# Following side-chain changes in an antibody against a PqqD family protein

The starting design was an antibody Fv modelled against an HPr-rel-A system PqqD family protein from Sphingomonadales. Every structure and binding outcome here was computed, and none was measured.

Target: MIQKYRAAPKDDLIWHDLDSMTLIFHRPSGITHMLADPVPAIIEVMEDAPLSAAEIASRLTASFDVEAGADSENIVLARMEELLALGLVSRVSG

Starting design: VH: EVQLQESGPSLVKPSQTLSLTCSVTGDSSTNGVWNWIRKFPGNKLEYMGYITMRDYTRYNPSLKSRISITRDTSKNQYYLQLNSVTTEDTATYYCAREEFSVGMAYWGQGTTLTVSS VL: DVLMTQTPLSLPVSLGDQASISCRSSQSVRRSRGYNLLEWYLQKPGQSPKLLIYKNSNRLSGVPDRFSGSGSGTDFTLKISRVEAEDLGVYYCFQTLHPPRTFGAGTKLELK

Computed backbone of the complex, before any changes:
């Protein structure tokens, strides 16, 4: 089973542009997060469905002109650990 | 409803430091982006900078060596400090709260500063 | 700095006229996610600036539907379909994508 991830429900997040950064207010926690690229894009590509880290990496290179590389999935996994800790993403159980 | 009010001196001498306070009442939210803007004689607006609820600041580079924006959440107050003022700093100063996904929806009434010998 | 050029600087009108105010930016203010970080403000005499339009085309709650924003990238227009006395004042466009955030020089909407 390949691990898939799900973004926090869309209705729980309020997005705000601050210059080139993104602020996300998470209603359940009451916390506002300041996020730099590519982290907001990671959350955005999961809007419609849970995705694996590989699927997220693929969508980032296709949709957001993110530099593709042999370790793009590893970059996503590292950022995923941060997002999991913040409660902005969860693991999908099989 | 959120209300903002600027306070501070109306007259400051050249080379002195301007210190202004933005007091916020109504909704006591500490969340948001808090902005300072000034209007010069002749209706030109200049964006000065902001502070976030995580104390992240960004300043207009034209003011970066002279400007400081700080806050005191216990008093729900936001502060502007502008060092080494000249007559070119004569303006009406505004604080404004930036509402998420929108913009600067809440403004203070403004406070006019004259820099004169 | 991104230069925001407004035209005209003064716009004399009669009540009931349609008014159009142009704002051109020296760089695109379109966010990579497709929308434009362009706002319109009105400052009436003796009052603070008031937000009218954000993200180019969204009216703030309470702003009459006679106000509309259009355009994209570097060219933007604020239209007032039927000018009323309460609409008189100075209109500013404002970009928030490129630090420092910058205002246009303003367009004074005034009676002929």
């Amino acid at each position: 089973m390949i691990q898939k991830y799900r973004a926090a429900p869309k209705d729980d997040l309020i997005w705000h542009d601050l210059d080139s950064m993104t602020l996300i207010f998470h209603r359940p926690s009451g916390i506002t997060h300041m996020l730099a690229d590519p982290v907001p894009a990671i959350i955005e590509v999961m809007e419609d469905a849970p995705l694996s880290a590989a699927e997220i990496a693929s969508r980032l290179t296709a949709s957001f002109d993110v530099e593709a590389g042999a370790d793009s999935e590893n970059i996503v996994l590292a950022r995923m650990e941060e997002l999991l800790a913040l409660g902005l993403v969860s693991r999908v159980s099989g | 409803e959120v209300q903002l009010q600027e306070s501070g001196p109306s007259l400051v001498k050249p080379s002195q430091t301007l210190s202004l306070t933005c007091s916020v009442t109504g909704d006591s939210s500490t969340n948001g982006v808090w902005n300072w803007i000034r209007k010069f004689p002749g209706n030109k607006l200049e964006y000065m900078g902001y502070i976030t609820m995580r104390d992240y600041t960004r300043y207009n580079p034209s003011l970066k060596s002279r400007i400081s924006i700080t806050r005191d959440t216990s008093k729900n107050q936001y502060y502007l400090q502008l060092n080494s003022v000249t007559t070119e700093d004569t303006a009406t100063y505004y604080c404004a709260r930036e509402e998420f996904s929108v913009g600067m929806a809440y403004w203070g009434q403004g406070t006019t500063l004259t820099v004169s010998s | 700095d991104v230069l925001m050029t407004q035209t005209p600087l003064s716009l004399p009108v009669s009540l009931g006229d349609q008014a159009s105010i142009s704002c051109r930016s020296s760089q695109s203010v379109r966010r990579s996610r497709g929308y434009n970080l362009l706002e319109w403000y009105l400052q009436k005499p003796g009052q603070s600036p008031k937000l009218l339009i954000y993200k180019n085309s969204n009216r703030l709650s309470g702003v009459p539907d006679r106000f509309s924003g259009s355009g994209s990238g570097t060219d933007f227009t604020l239209k007032i379909s039927r000018v009323e006395a309460e609409d008189l004042g100075v209109y500013y466009c404002f970009q928030t994508l490129h630090p420092p955030r910058t205002f246009g020089a303003g367009t004074k909407l005034e009676l002929k």

Numbering runs sequentially along each chain, without an antibody scheme. The heavy chain covered a largely hydrophobic strand surface, where its F100 lay against target I14, H16, L23, F25 and T32, and its CDR-H2 loop met target L18, D19, M21, T32 and M34. The light chain supplied positive charge, its R31 and R33 pairing with target D17 and E44 respectively.

## 1. Light-chain position 31

The variant with R to L at light-chain position 31 was predicted to lose much of its affinity. The arginine had formed a salt bridge with target D17, and with leucine the antibody could not be placed reliably. A neutral side chain probably left that carboxylate poorly compensated.

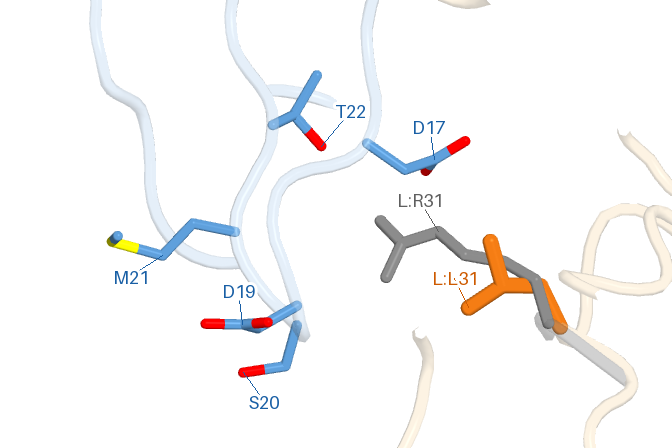
Light-chain R to L at position 31 is overlaid on the earlier pose near target D17, D19 and S20, with the old side chain gray, the new orange and target residues blue. Dashes in these pictures mark polar contacts in a single prediction; a bond that most other predictions lack is treated as absent in the text.

## 2. Light-chain position 29

When V to L at light-chain position 29 was introduced, predicted binding was essentially unchanged. Neither residue engaged the target consistently, so the extra carbon apparently had little to offer. The change was not kept.

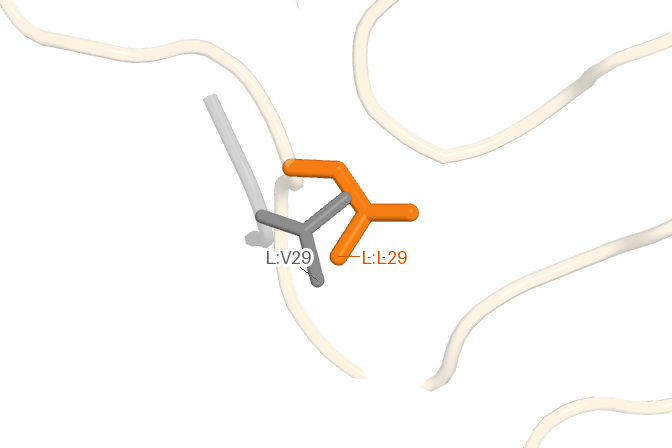
Light-chain V to L at position 29 is shown, with no target residue near enough to draw.

## 3. Heavy-chain position 53, light-chain position 31

Computed affinity after M to L at heavy-chain position 53 and R to Y at light-chain position 31 stood far below that of the running best. The methionine had rested on target T32 and the arginine had paired with target D17. No dependable pose emerged. Lost charge could explain this, as in variant 1, though the heavy-chain change was not isolated.

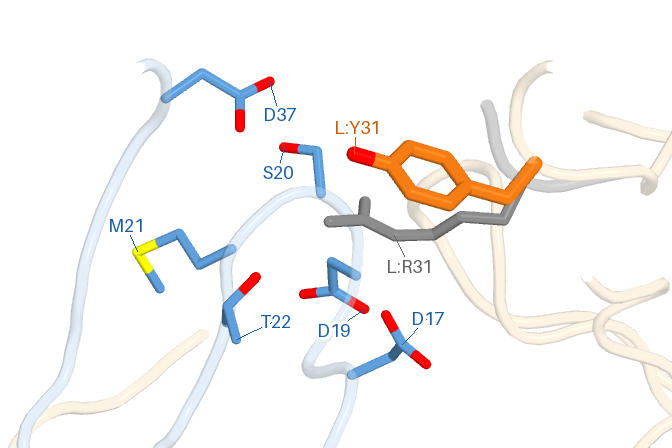
Light-chain R to Y at position 31 is overlaid on the earlier pose near target D17, D19 and D37.

## 4. Heavy-chain position 50, light-chain position 35

With Y to M at heavy-chain position 50 and Y to E at light-chain position 35, the binder was predicted to grip far worse. The tyrosines had hydrogen-bonded to target D19 and D17 respectively, and the new complex was too uncertain to interpret. Methionine lacks a hydroxyl and glutamate might repel target D17, so either could have hurt.

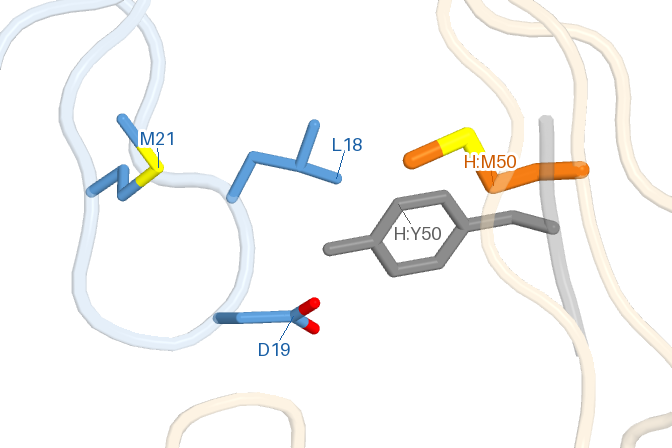
Heavy-chain Y to M at position 50 appears beside target L18, D19 and M21.

## 5. Heavy-chain position 50, light-chain position 96

The variant with Y to D at heavy-chain position 50 and T to I at light-chain position 96 suffered a large loss of predicted affinity. The tyrosine had lain against target L18 and D19, whereas the threonine only grazed D19. No convincing pose remained. Replacing an aromatic ring with an acid beside another acid was a plausible cause, though isoleucine may have contributed.

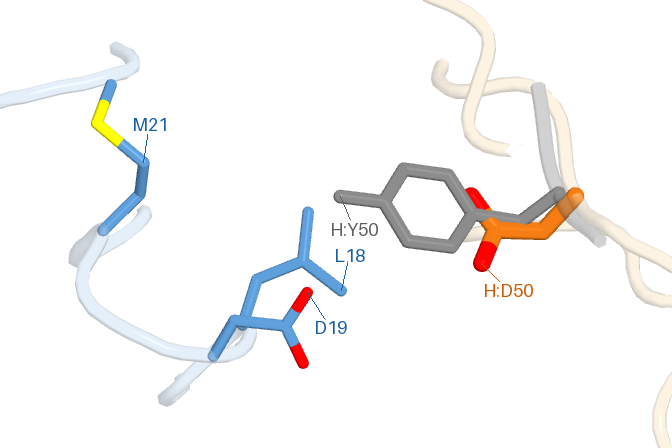
Heavy-chain Y to D at position 50 appears beside target L18, D19 and M21.

## 6. Light-chain position 101

When R to Y at light-chain position 101 was introduced, modelled binding weakened. The arginine had only brushed target L18 and D19, yet replacing it left the pose uncertain. Such faint contacts explained little, although longer-range attraction to the aspartate may have mattered.

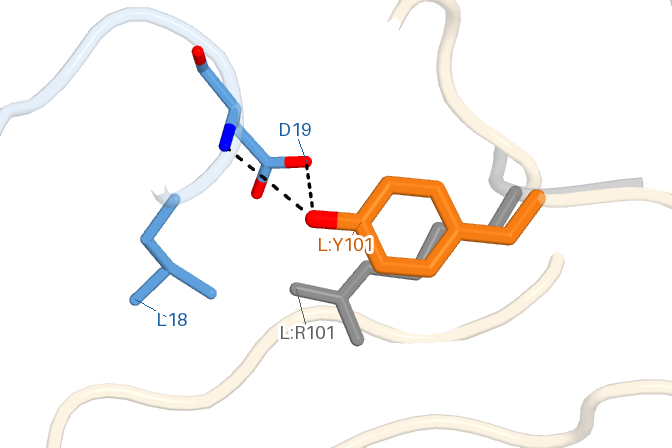
Light-chain R to Y at position 101 is shown with target L18 and D19.

## 7. Light-chain positions 31 and 35

Predicted affinity after light-chain R to K at position 31 and Y to F at position 35 stood about level with the running best. Lysine preserved the salt bridge to target D17. Phenylalanine gave up the tyrosine's hydrogen bond to that aspartate, and light-chain L37 also lost touch with it. The charge seemed more important than the hydroxyl. Neither change was kept.

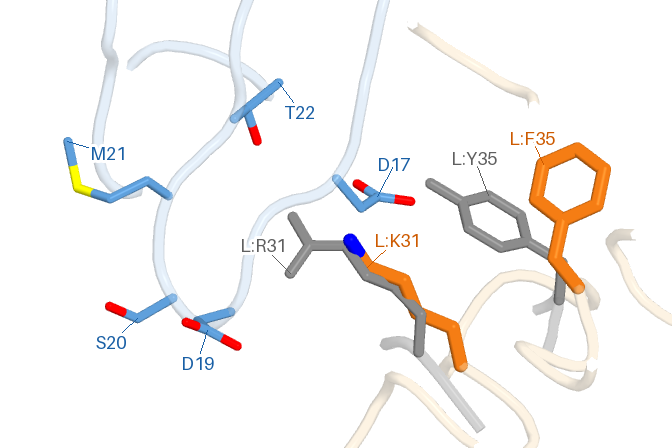
Light-chain R to K at position 31 and Y to F at position 35 appear near target D17, D19 and S20.

## 8. Heavy-chain position 100, light-chain position 33

With F to S at heavy-chain position 100 and R to E at light-chain position 33, the computed grip was far worse. No trustworthy pose was found. Serine is too small to cover the hydrophobic patch under the phenylalanine, while glutamate put a like charge where arginine had paired with target E44. Either could account for the loss.

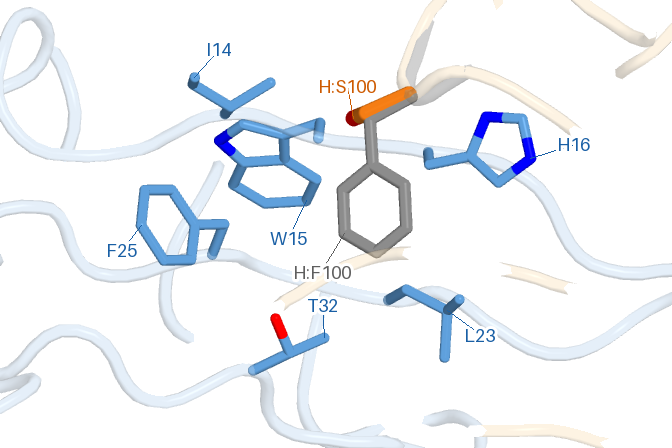
Heavy-chain F to S at position 100 is overlaid on the earlier pose near target I14, H16, L23, F25 and T32.

## 9. Light-chain position 33

The variant with R to K at light-chain position 33 was predicted to keep roughly the same affinity. Lysine lost the contact with target W15 but retained the salt bridge to target E44, suggesting that charge was the important feature. Elsewhere, heavy-chain T30 gained a backbone hydrogen bond to target T32, while some packing on target I14 and D17 disappeared. The starting design remained the running best.

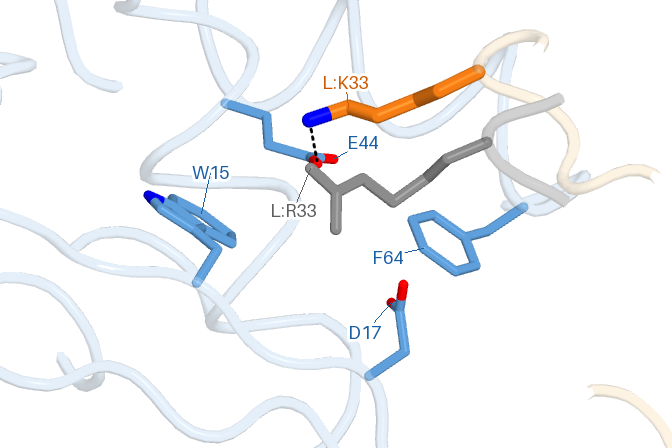
Light-chain R to K at position 33 is shown with target W15, D17, E44 and F64.

## 10. Heavy-chain positions 30, 53 and 102, light-chain position 99

When heavy-chain T to G at position 30, M to V at position 53 and V to I at position 102 were introduced with light-chain P to R at position 99, predicted binding improved. Heavy-chain V53 kept the contact with target T32, which the new glycine now skimmed. The isoleucine lost a faint contact with target H16, and the arginine did not retain proline's contact with target D19. Light-chain Y35 and L37 also stopped packing against target D17. These contacts did not explain the gain, and no single change could be credited. All four were carried forward.

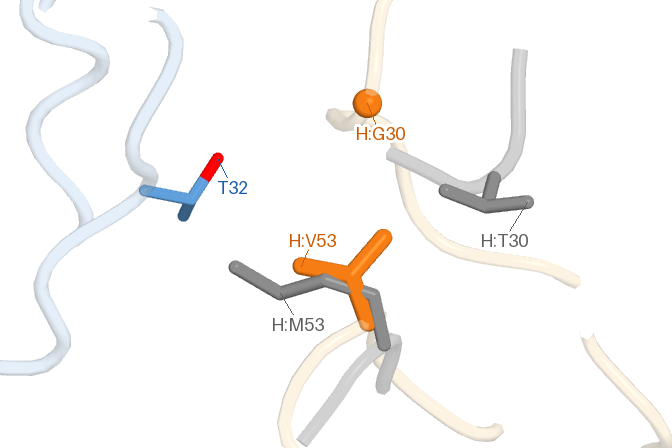
Heavy-chain M to V at position 53 and T to G at position 30 appear beside target T32.

## 11. Light-chain positions 31 and 35

Computed affinity after light-chain R to K at position 31 and Y to R at position 35 stood above that of the running best. Lysine kept the salt bridge to target D17, reached target S20 and hydrogen-bonded to the backbone of target D19 and M21. Arginine replaced tyrosine's hydrogen bond to target D17 with a salt bridge. Light-chain L37 returned to that aspartate, and light-chain R101 paired with target D19.

Extra positive charge probably suited this acidic stretch. Variant 7 had carried the same lysine without a gain, which pointed toward the arginine, although the backgrounds differed. Both changes were kept.

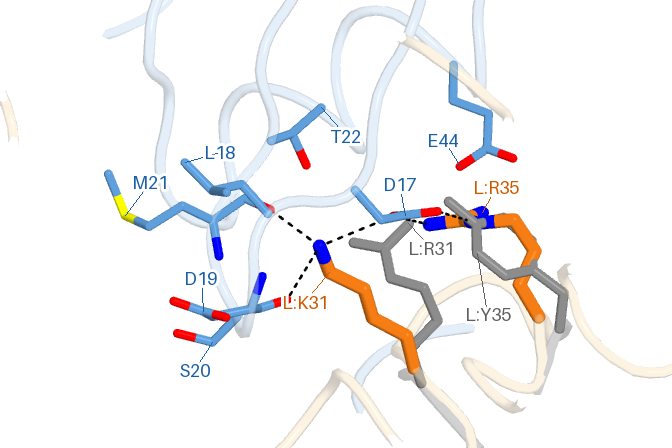
Light-chain R to K at position 31 and Y to R at position 35 appear near target D17, D19, S20 and M21, with the old binder overlaid on the new pose.

## 12. Heavy-chain positions 56 and 101, light-chain positions 31 and 33

With heavy-chain Y to I at position 56 and S to F at position 101, plus light-chain K to N at position 31 and R to Y at position 33, the predicted grip was far worse. The heavy-chain tyrosine had covered target M34, and the serine's backbone had hydrogen-bonded to target H16. The variant had no reliable placement. Removing the charges that paired with target D17 and E44 was a likely contributor, but the effects could not be separated.

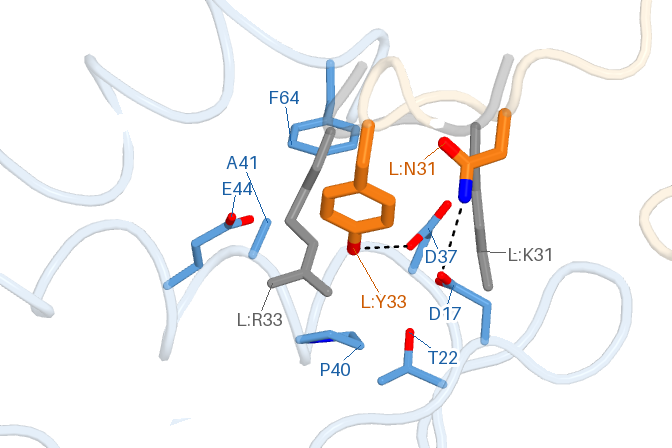
Light-chain R to Y at position 33 and K to N at position 31 appear near target D17, E44 and F64.

## 13. Light-chain position 31

The variant with K to M at light-chain position 31 was predicted to lose affinity. Methionine still touched target D17, but the salt bridge and the hydrogen bonds to the target backbone vanished. Light-chain R35 and L37 lost packing there too, and light-chain R101 lost its bridge to target D19. Because methionine approximates lysine's shape, this was good evidence that the charged amino group mattered. Lysine stayed.

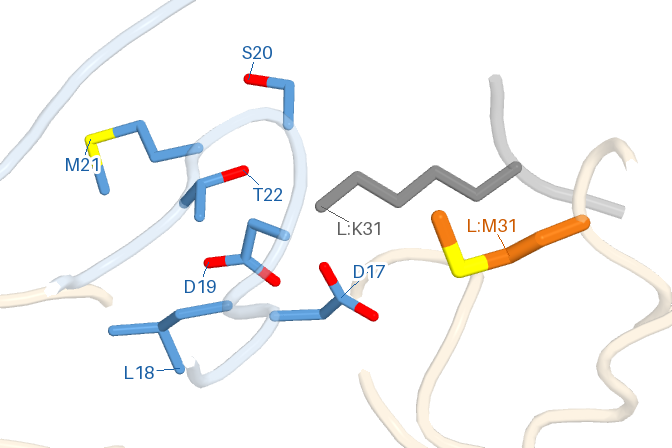
Light-chain K to M at position 31 is shown with target D17, D19, S20 and M21.

## 14. Heavy-chain position 50, light-chain position 97

When Y to T at heavy-chain position 50 and L to N at light-chain position 97 were introduced, modelled binding weakened. Threonine still met target L18 but lost the packing and hydrogen bond to target D19. Asparagine gave up marginal contacts with target D19 and S20. Among other shifts, heavy-chain V33 left target L18, and heavy-chain N31 moved from target F25 to G30 and T32. Threonine was probably too short to replace tyrosine, though it was not tested alone.

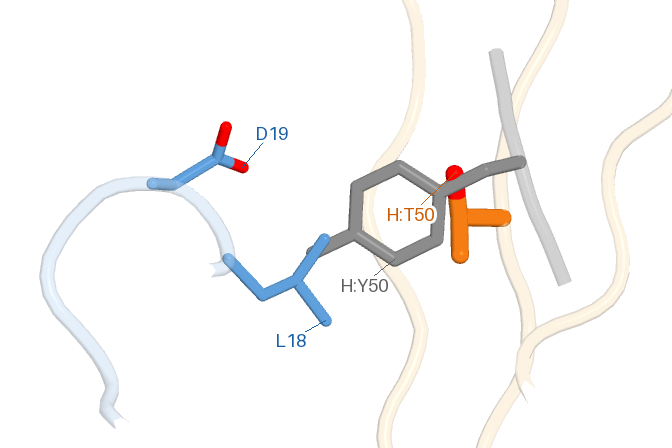
Heavy-chain Y to T at position 50 appears beside target L18 and D19.

## 15. Heavy-chain position 52

Predicted affinity after T to V at heavy-chain position 52 stood above that of the running best. Threonine had only skirted target L18, L23 and M34, whereas valine settled against L18. Heavy-chain V53 and Y56 gained contacts with target M34 and M21 respectively, although heavy-chain F100 left target I14 and light-chain K31 lost its hold on target D19 and S20. Exchanging a hydroxyl for a methyl probably suited this nonpolar patch without adding much bulk. The change was kept.

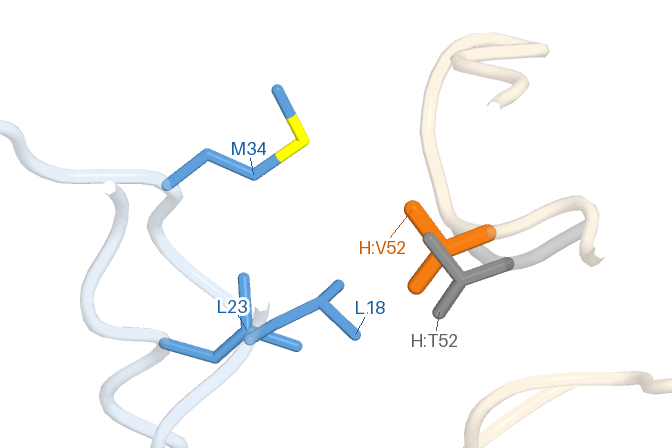
Heavy-chain T to V at position 52 is shown with target L18, L23 and M34.

## 16. Heavy-chain position 58, light-chain position 35

With R to Y at heavy-chain position 58 and R to P at light-chain position 35, the binder was expected to grip worse. Both heavy-chain residues merely grazed target D19. Proline lost arginine's salt bridge to target D17, light-chain L37 left that aspartate, and light-chain R33 lost its bridge to target E44. Proline may have distorted CDR-L1 as well as removing a charge, though its effect was not isolated. Neither change was kept.

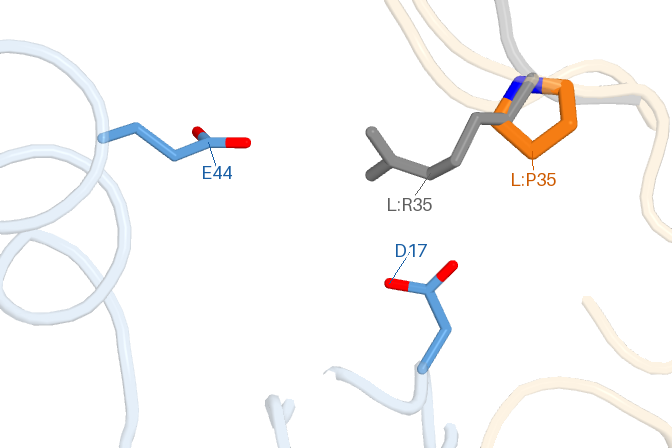
Light-chain R to P at position 35 appears near target D17 and E44.

## What this target wants from a binder

The overall best was variant 15, which included the changes from variants 10 and 11. It was predicted to bind far better than the starting design, with moderate confidence in its modelled interface.

Final design: VH: EVQLQESGPSLVKPSQTLSLTCSVTGDSSGNGVWNWIRKFPGNKLEYMGYIVVRDYTRYNPSLKSRISITRDTSKNQYYLQLNSVTTEDTATYYCAREEFSIGMAYWGQGTTLTVSS VL: DVLMTQTPLSLPVSLGDQASISCRSSQSVRKSRGRNLLEWYLQKPGQSPKLLIYKNSNRLSGVPDRFSGSGSGTDFTLKISRVEAEDLGVYYCFQTLHRPRTFGAGTKLELK

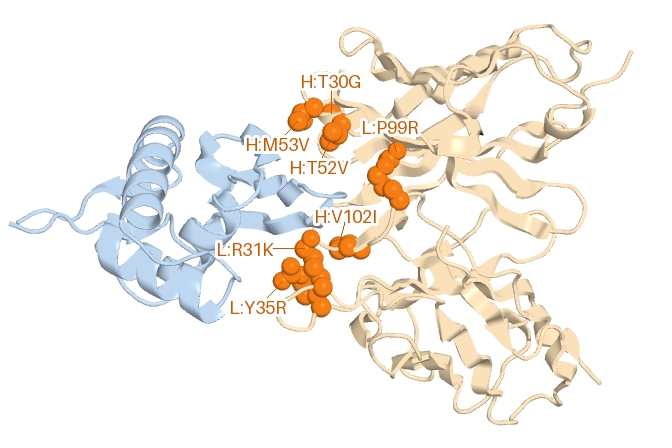
The final complex is shown with the target pale blue, the binder pale orange and side chains differing from the start as orange spheres.

The predictions favored positive charge in CDR-L1, with light-chain K31 and R35 facing target D17, and arginine or lysine at light-chain position 33 facing target E44. Light-chain R101, near target D19, also fared better than tyrosine.

On the heavy chain, they favored compact hydrophobic V52 against target L18, alongside V53 and Y56 over target M34. The best design retained aromatic heavy-chain F100 over target L23 and F25, heavy-chain Y50 hydrogen-bonded to target D19, and heavy-chain E98 and the S101 backbone bonded to target H16.

The predictions argued against neutral residues at light-chain position 31. Variants that put acids or proline into CDR-L1, or replaced heavy-chain Y50 or F100, also fared worse, although those changes always came with others.